Scientist: The target is the pilus assembly protein CpaE from Micrococcales, possibly a single domain of it: MISWDLALALREAGVRWHPASGDRFRLLGVGPEGDVFTVSDMTIEPHEFDTGVVLGFNGTTEWALDSVALEDALWHPLESQLRALLGGTFRWLQRFVEDDDHPAYLVEIELAGRKVSFRGHDPADAYGEALLHLVMASSGPDSGREVAT

The starting binder is a nanobody, numbered sequentially along its chain: EVQLVESGGGLVQPGGSLRLSCAASRFSISRFDLYWVRQAPGKGLEWVSEIKQDGSDTKYPDSVKGRFTISRDNAKNTLYLQMNSLRPEDTAVYYCAARMAKRSTDDPDSYDYRGQGTLVTVSS

Folding the sequences together gives this model.
């Protein structure tokens, strides 16, 4: 999952969230150690009774969004959402092993005929670093780019 | 717009000192490796100093090592260059530059942002 610091950097760079079912977020007031929430039409939960475990359905889709101001939520875009935001600039994702310790990921984009790549220990972070670069490169005199879904 | 703005240049005698500042606007320097580069009259760009994202590593070429000190203040969103024991050969336009720390490119002259520069003249 994308890191808190990178999600926050994307928001500060002007990436706007248009909430849809399946989107993930954390609460800004709680911080990076807070729970991850999902925008959903239905919540499915296990319930324990004396006779066994039953899946409960909490069928309201509006309680989480109705109780939280959008400005207080930090969107955590999925890999697929980050890749979609890169759009036609995206070239490839590569996995490799760094210095015997951990796998790392490299995302390449092409911007104005130049190929540029970005690394992360999670694929979402590699995509997110690339997107941050793309958004900041678009901050010229006509800045104010909105990222739509 | 994203900007880097240098200040603190001027005329100074040989052996003197100057402190350059570089203020960043509309982005946080905390995600960037930062650099000072200079261009002497009629010359190409010369790398002067590098400071990594976390502030732990600083690097200098032999021509300025021991005389120049790079530092960063992420809370003030500002990069500094302390220049001591200045020589006439240090006369140049000084630029600050930034490159995203997670950017993986081998091009040593590839910066994401560079300022407009501040002139330092070392002359009697």
């Amino acid at each position: 999952m994308i890191s808190w610091d990178l999600a926050l950097a994307l928001r500060e760079a002007g990436v706007r969230w248009h909430p849809a079912s399946g989107d993930r977020f954390r609460l800004l007031g709680v911080g990076p150690e807070g729970d991850v929430f999902t925008v959903s039409d239905m919540t499915i939960e296990p319930h324990e009774f004396d006779t066994g475990v039953v899946l409960g359905f909490n069928g309201t889709t509006e309680w989480a969004l109705d109780s939280v101001a959008l400005e207080d939520a930090l969107w955590h875009p999925l890999e697929s959402q980050l890749r979609a935001l890169l759009g036609g600039t995206f070239r490839w994702l590569q996995r490799f092993v760094e210095d015997d310790d951990h796998p790392a990921y490299l995302v390449e984009i092409e911007l104005a005929g130049r190929k540029v790549s970005f690394r992360g220990h999670d694929p979402a972070d590699a995509y997110g670093e690339a997107l941050l670069h793309l958004v900041m490169a678009s901050s010229g005199p006509d800045s104010g780019r909105e990222v739509a879904t | 717009e994203v900007q880097l703005v240098e200040s603190g240049g001027g005329l100074v005698q040989p052996g003197g000192s100057l402190r350059l500042s570089c203020a960043a606007s509309r982005f946080s320097i905390s995600r960037f490796d930062l650099y000072w580069v200079r261009q002497a009259p009629g010359k190409g760009l010369e790398w002067v100093s590098e400071i990594k994202q976390d502030g732990s590593d600083t690097k200098y070429p032999d021509s300025v090592k021991g005389r120049f000190t790079i530092s960063r203040d992420n809370a003030k969103n500002t990069l500094y260059l302390q220049m001591n024991s200045l020589r006439p050969e240090d006369t140049a336009v000084y630029y600050c530059a930034a490159r995203m720390a997670k950017r993986s490119t081998d091009d040593p002259d590839s910066y994401d942002y560079r300022g407009q520069g501040t002139l330092v003249t070392v002359s009697s």

Colleague: All structures and binding effects here are computed predictions, not experimental measurements.

Scientist: Binder S104, in CDR3, hydrogen-bonds to target R119 and S117, including a backbone-to-backbone bond with S117. Is S104D worth making?

Colleague: Not for binding; little change is expected, so the starting design remains the current lead. Aspartate keeps the backbone pairing, touches target L106 and forms a salt bridge with R119. However, binder A101 loses its backbone hydrogen bond to that arginine, which may cancel the benefit.

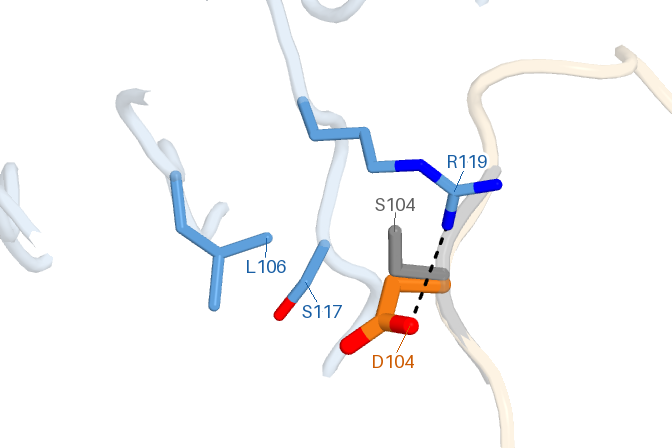
S104D is shown with the old side chain in gray, the new one in orange, and target L106, S117 and R119 in blue. Only one of the repeated predictions is pictured each time, with dashes for its possible hydrogen bonds; the text counts only contacts that most of the models share.

Scientist: Binder R31, in CDR1, forms a salt bridge with E129 on a target helix. Does R31Y reduce affinity?

Colleague: Yes, predicted affinity falls. The variant has no reliable bound structure, but a neutral tyrosine cannot supply the salt bridge, and that is the likely cost.

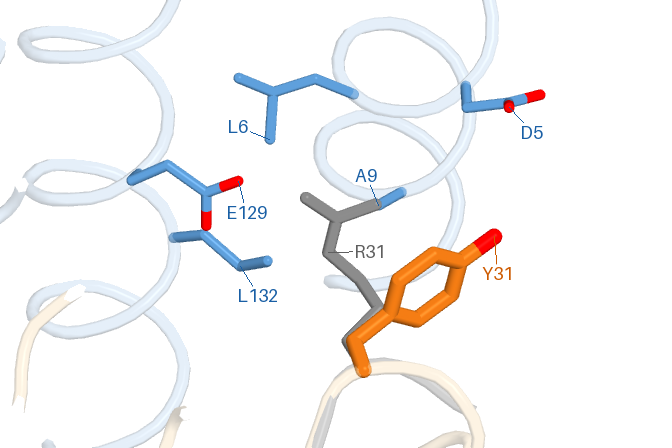
R31Y is laid onto the earlier design's pose, near target A9, E129 and L132.

Scientist: In CDR3, binder K102 pairs its backbone with that of target R119 and rests against E129. Would K102E strengthen the grip?

Colleague: No, it is predicted to weaken it. The new contacts are uncertain, though placing a negative charge beside target E129 probably causes repulsion.

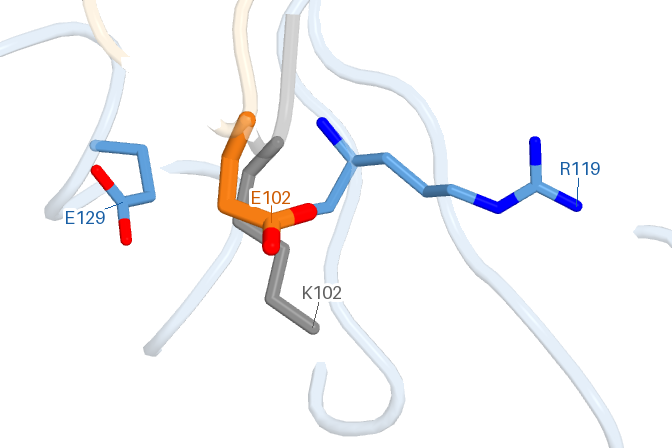
K102E is shown with target R119 and E129.

Scientist: Binder R103, also in CDR3, lies against target V116 and F118, close to the like charge of target R114. Does the R103I variant bind more tightly than the current lead?

Colleague: No, less tightly in the prediction, and without a dependable pose. Isoleucine removes the like charge, but its short, branched side chain may fail to cover the surface that arginine reaches.

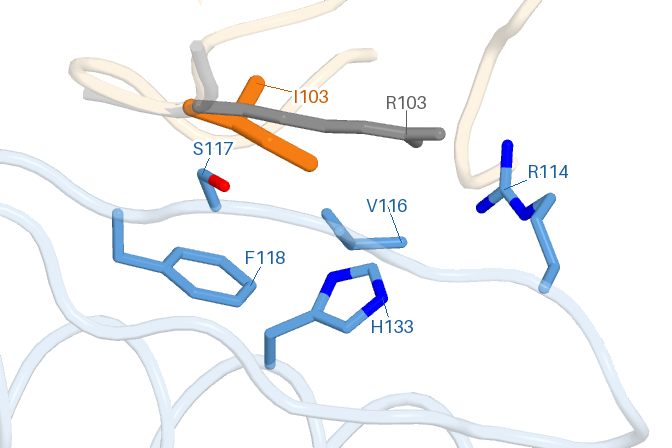
R103I is shown with target R114, V116 and F118.

Scientist: Back at binder R31, the salt-bridge partner of target E129, is R31E worthwhile?

Colleague: Probably not; binding is predicted to fall. The variant cannot be placed with confidence, but reversing the charge would turn attraction into repulsion. Together with the tyrosine result, this suggests that the positive charge matters.

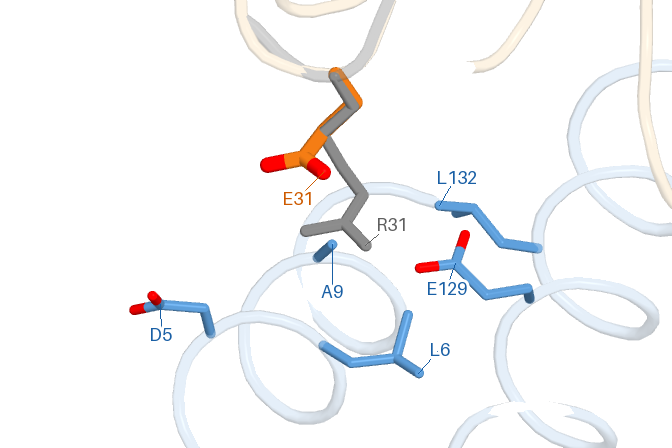
R31E is overlaid on the earlier design's pose, beside target A9, E129 and L132.

Scientist: Binder K102 bonds to target R119 through its backbone and also touches E129. Does removing its side chain with K102G reduce affinity?

Colleague: Yes, computed affinity drops, and no clear binding arrangement emerges. Glycine can make backbone hydrogen bonds in principle, but it offers no side chain to target E129 and may leave the loop too flexible.

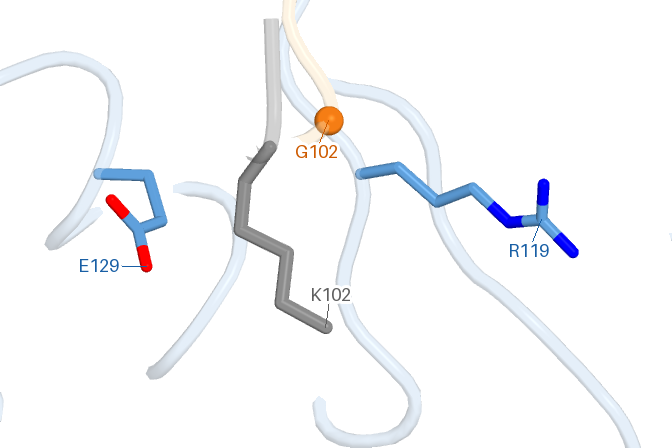
K102G appears beside target R119 and E129.

Scientist: Further along CDR3, binder S110 hydrogen-bonds to R114 on a target strand. Would S110D strengthen the grip?

Colleague: Yes, it strengthens predicted binding, and this variant becomes the current lead. The hydrogen bond gives way to a salt bridge, and binder M100 gains contact with target F118. A negative carboxylate is probably a better partner for the arginine than a neutral hydroxyl.

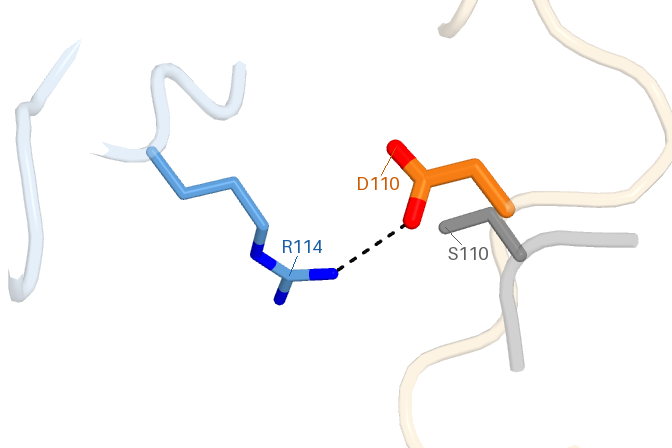
S110D is shown with target R114.

Scientist: With D110 in place, binder S104 still pairs with the backbone of target S117 and hydrogen-bonds to R119. Does the S104V variant bind more tightly than the current lead?

Colleague: Yes, it is predicted to, so V104 joins D110 in the current lead. Valine keeps the backbone pairing and trades the bond to target R119 for packing against R119 and L106. Its branched shape favors an extended backbone, which may suit these target strands, and the arginine's hydrocarbon stem offers nonpolar surface.

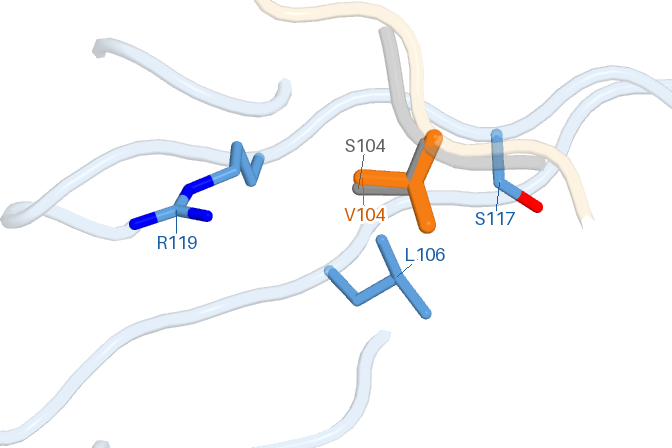
S104V is shown among target L106, S117 and R119.

Scientist: Binder V104 now sits against target L106 and R119. Is V104K worth making?

Colleague: Probably not; a large loss of binding is predicted. Lysine retains the contact with target L106 and the backbone bond to S117, but no longer touches R119. Repulsion between the positive side chains is a likely cause.

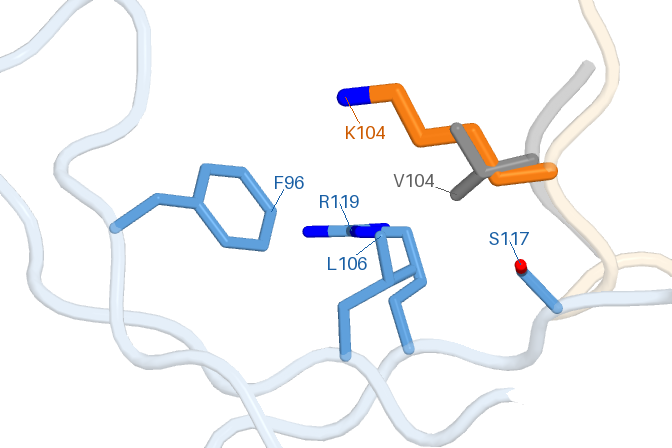
V104K is shown with target F96, L106, S117 and R119.

Scientist: Binder R103 still lies across target V116 and F118, near target R114. Does the aromatic substitution R103Y reduce affinity?

Colleague: Yes, predicted affinity falls sharply. There is no trustworthy pose to explain why, although a rigid ring may not fit where a flexible arginine does.

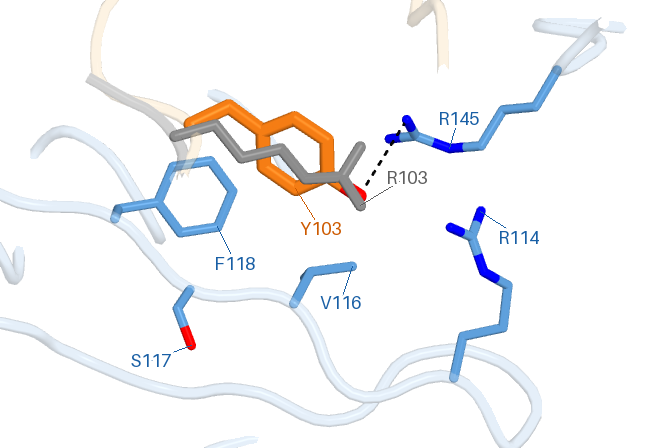
R103Y is shown with target R114, V116, F118 and R145.

Scientist: Would R103I, at that same contact with target V116 and F118, strengthen the grip now that the binder carries V104 and D110?

Colleague: No, the modelled grip is far weaker than the current lead's, and the placement is again uncertain. Those substitutions apparently do not make up for losing the arginine.

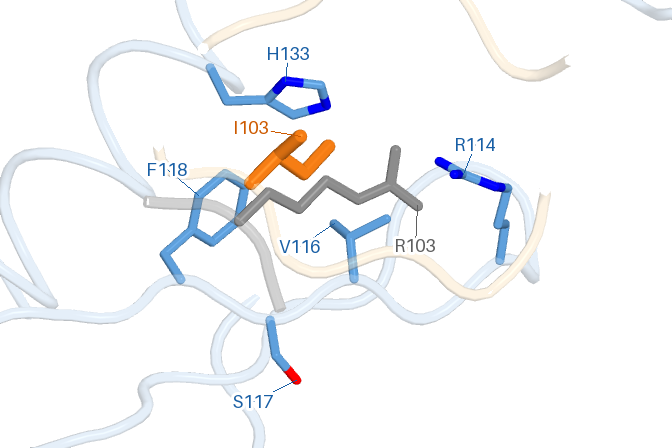
R103I appears near target R114, V116, F118 and H133.

Scientist: Binder R26, in CDR1, has no consistent contact with the target. Does the R26F variant bind more tightly than the current lead?

Colleague: No, it is expected to bind about as tightly, so R26 stays. The pose shifts, but phenylalanine finds no lasting contact either, which probably explains the small effect of so different a side chain.

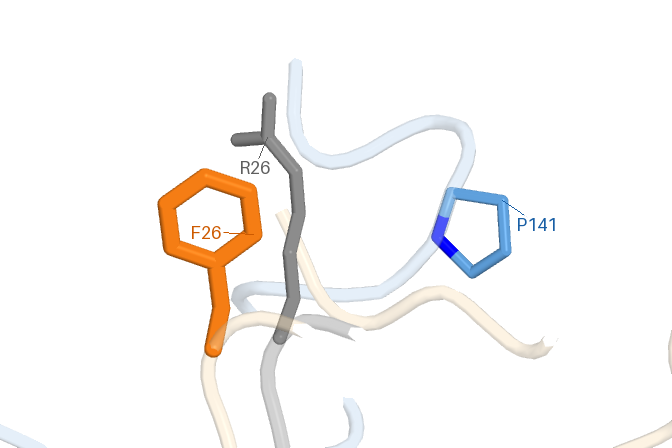
R26F is shown with target P141.

Scientist: Binder M100, in CDR3, presses against E129, L132 and H133 on a target helix. Is M100S worth making?

Colleague: Probably, yes. A gain in binding is predicted, and S100 joins V104 and D110 in the current lead. Serine only grazes target F118 and E129, while binder Y111 gains a backbone hydrogen bond to target R114. Serine's own contacts do not explain the gain; a smaller residue may let the loop settle better.

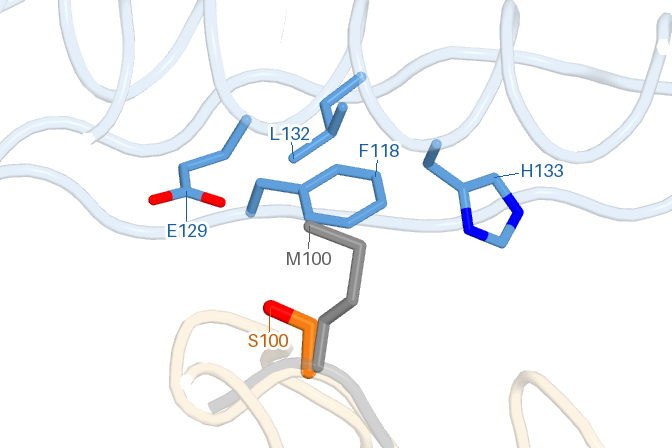
M100S is shown with target F118, E129, L132 and H133.

Scientist: In this lead, binder R103 hydrogen-bonds to the backbone of target S117 as well as touching V116 and F118. Does R103Y reduce affinity here?

Colleague: Yes, by a large predicted margin, and the bound geometry is unresolved. Tyrosine probably cannot reproduce arginine's combination of a long packing surface and a hydrogen-bonding tip.

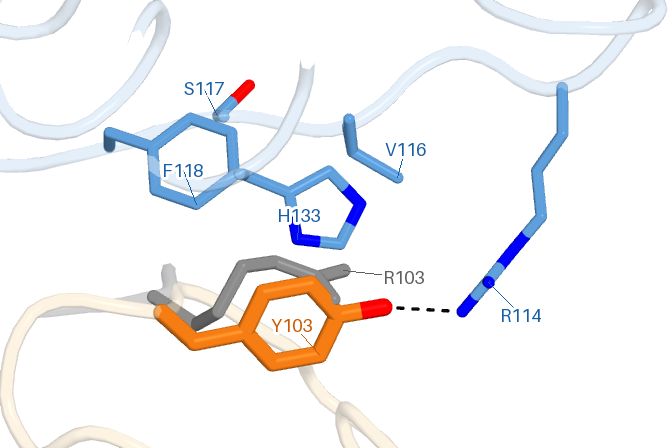
R103Y appears beside target R114, V116, S117 and F118.

Scientist: Binder V104 contacts target L106 and R119 and pairs with the S117 backbone. Would the larger side chain of V104L strengthen the grip?

Colleague: No, the predicted grip weakens. Leucine keeps the contacts with target L106 and S117 but loses the packing against R119. Being nonpolar seems insufficient here, and valine's compact shape probably fits better.

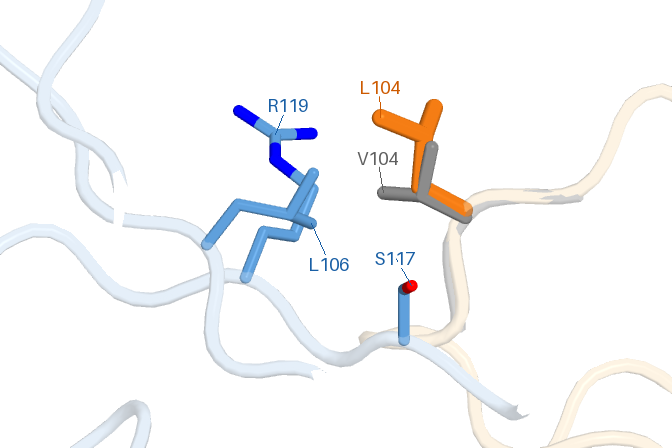
V104L is shown with target L106, S117 and R119.

Scientist: Binder K102 still pairs with the backbone of target R119 and leans on E129. Does the K102S variant bind more tightly than the current lead?

Colleague: No, about as tightly by prediction, so K102 stays. Serine preserves those contacts and adds a hydrogen bond to target E129. Elsewhere, binder V2 loses contact with target M136, and binder Y111 loses its bond to target R114. These changes may balance, and a positive charge at 102 appears dispensable in this lead.

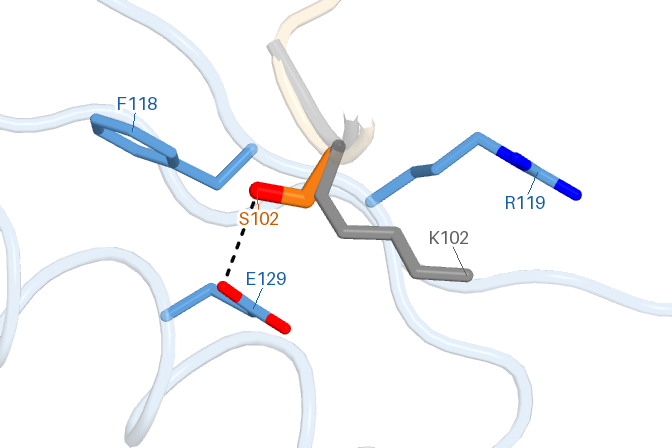
K102S is shown with target F118, R119 and E129.

Scientist: Binder R103 covers target V116 and F118 and bonds to the S117 backbone, still near target R114. Is R103L worthwhile?

Colleague: Probably not; binding is predicted to fall steeply, with no credible pose. Leucine's side chain cannot hydrogen-bond, and like isoleucine and tyrosine it lacks arginine's flexible reach. That fit seems to outweigh any repulsion from target R114.

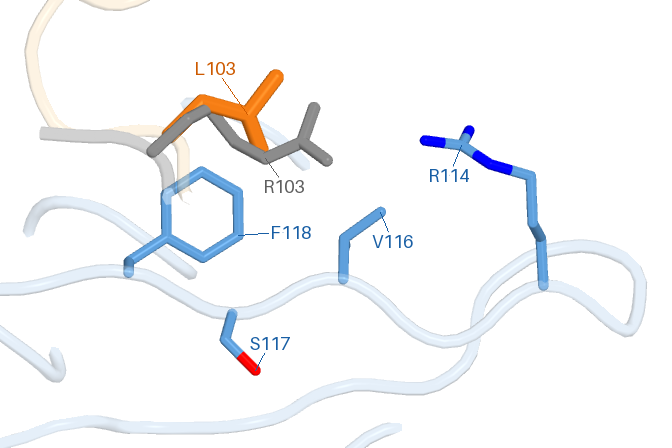
R103L is shown with target R114, V116, S117 and F118.

Scientist: Which variant ranks best overall?

Colleague: The one combining M100S, S104V and S110D. Its predicted binding is far better than the starting design's, with moderate confidence in the modelled interface. Its sequence is: EVQLVESGGGLVQPGGSLRLSCAASRFSISRFDLYWVRQAPGKGLEWVSEIKQDGSDTKYPDSVKGRFTISRDNAKNTLYLQMNSLRPEDTAVYYCAARSAKRVTDDPDDYDYRGQGTLVTVSS

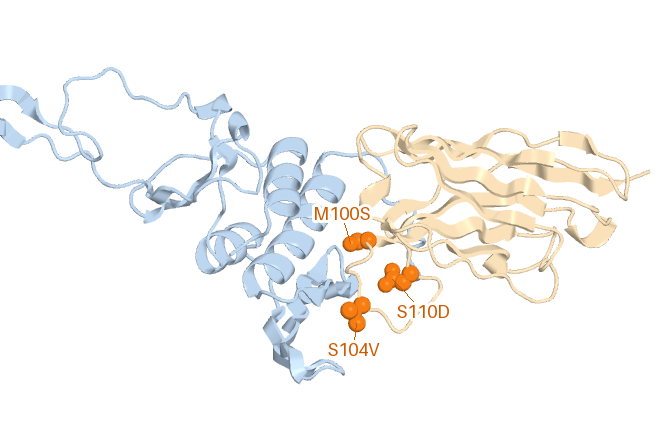
The whole final complex is shown with the target in pale blue, the binder in pale orange, and the side chains changed by M100S, S104V and S110D as orange spheres.

Scientist: So what does this target want from a binder?

Colleague: The predictions favor a CDR3 that runs along a target strand, with the backbones of binder positions 102 and 104 bonded to target R119 and S117. In that stretch they favor lysine or serine at 102 beside target E129, arginine at 103 over target V116 and F118, and a compact valine at 104 against target L106 and R119. A small serine at binder position 100 does better than methionine, despite touching less.

Opposite charges flank this stretch: binder R31 pairs with target E129, and binder D110 with target R114. In the final model, the binder's own framework R114 also pairs with target E146, and binder V2, F27 and Y113 gather around target M136, though no variant tests those positions.

The predictions argue against replacing binder R31 or R103, putting glutamate or glycine at 102, or putting lysine or leucine at 104. They also favor judging a substitution by the whole interface, since a new salt bridge or hydrogen bond can come with lost contacts elsewhere.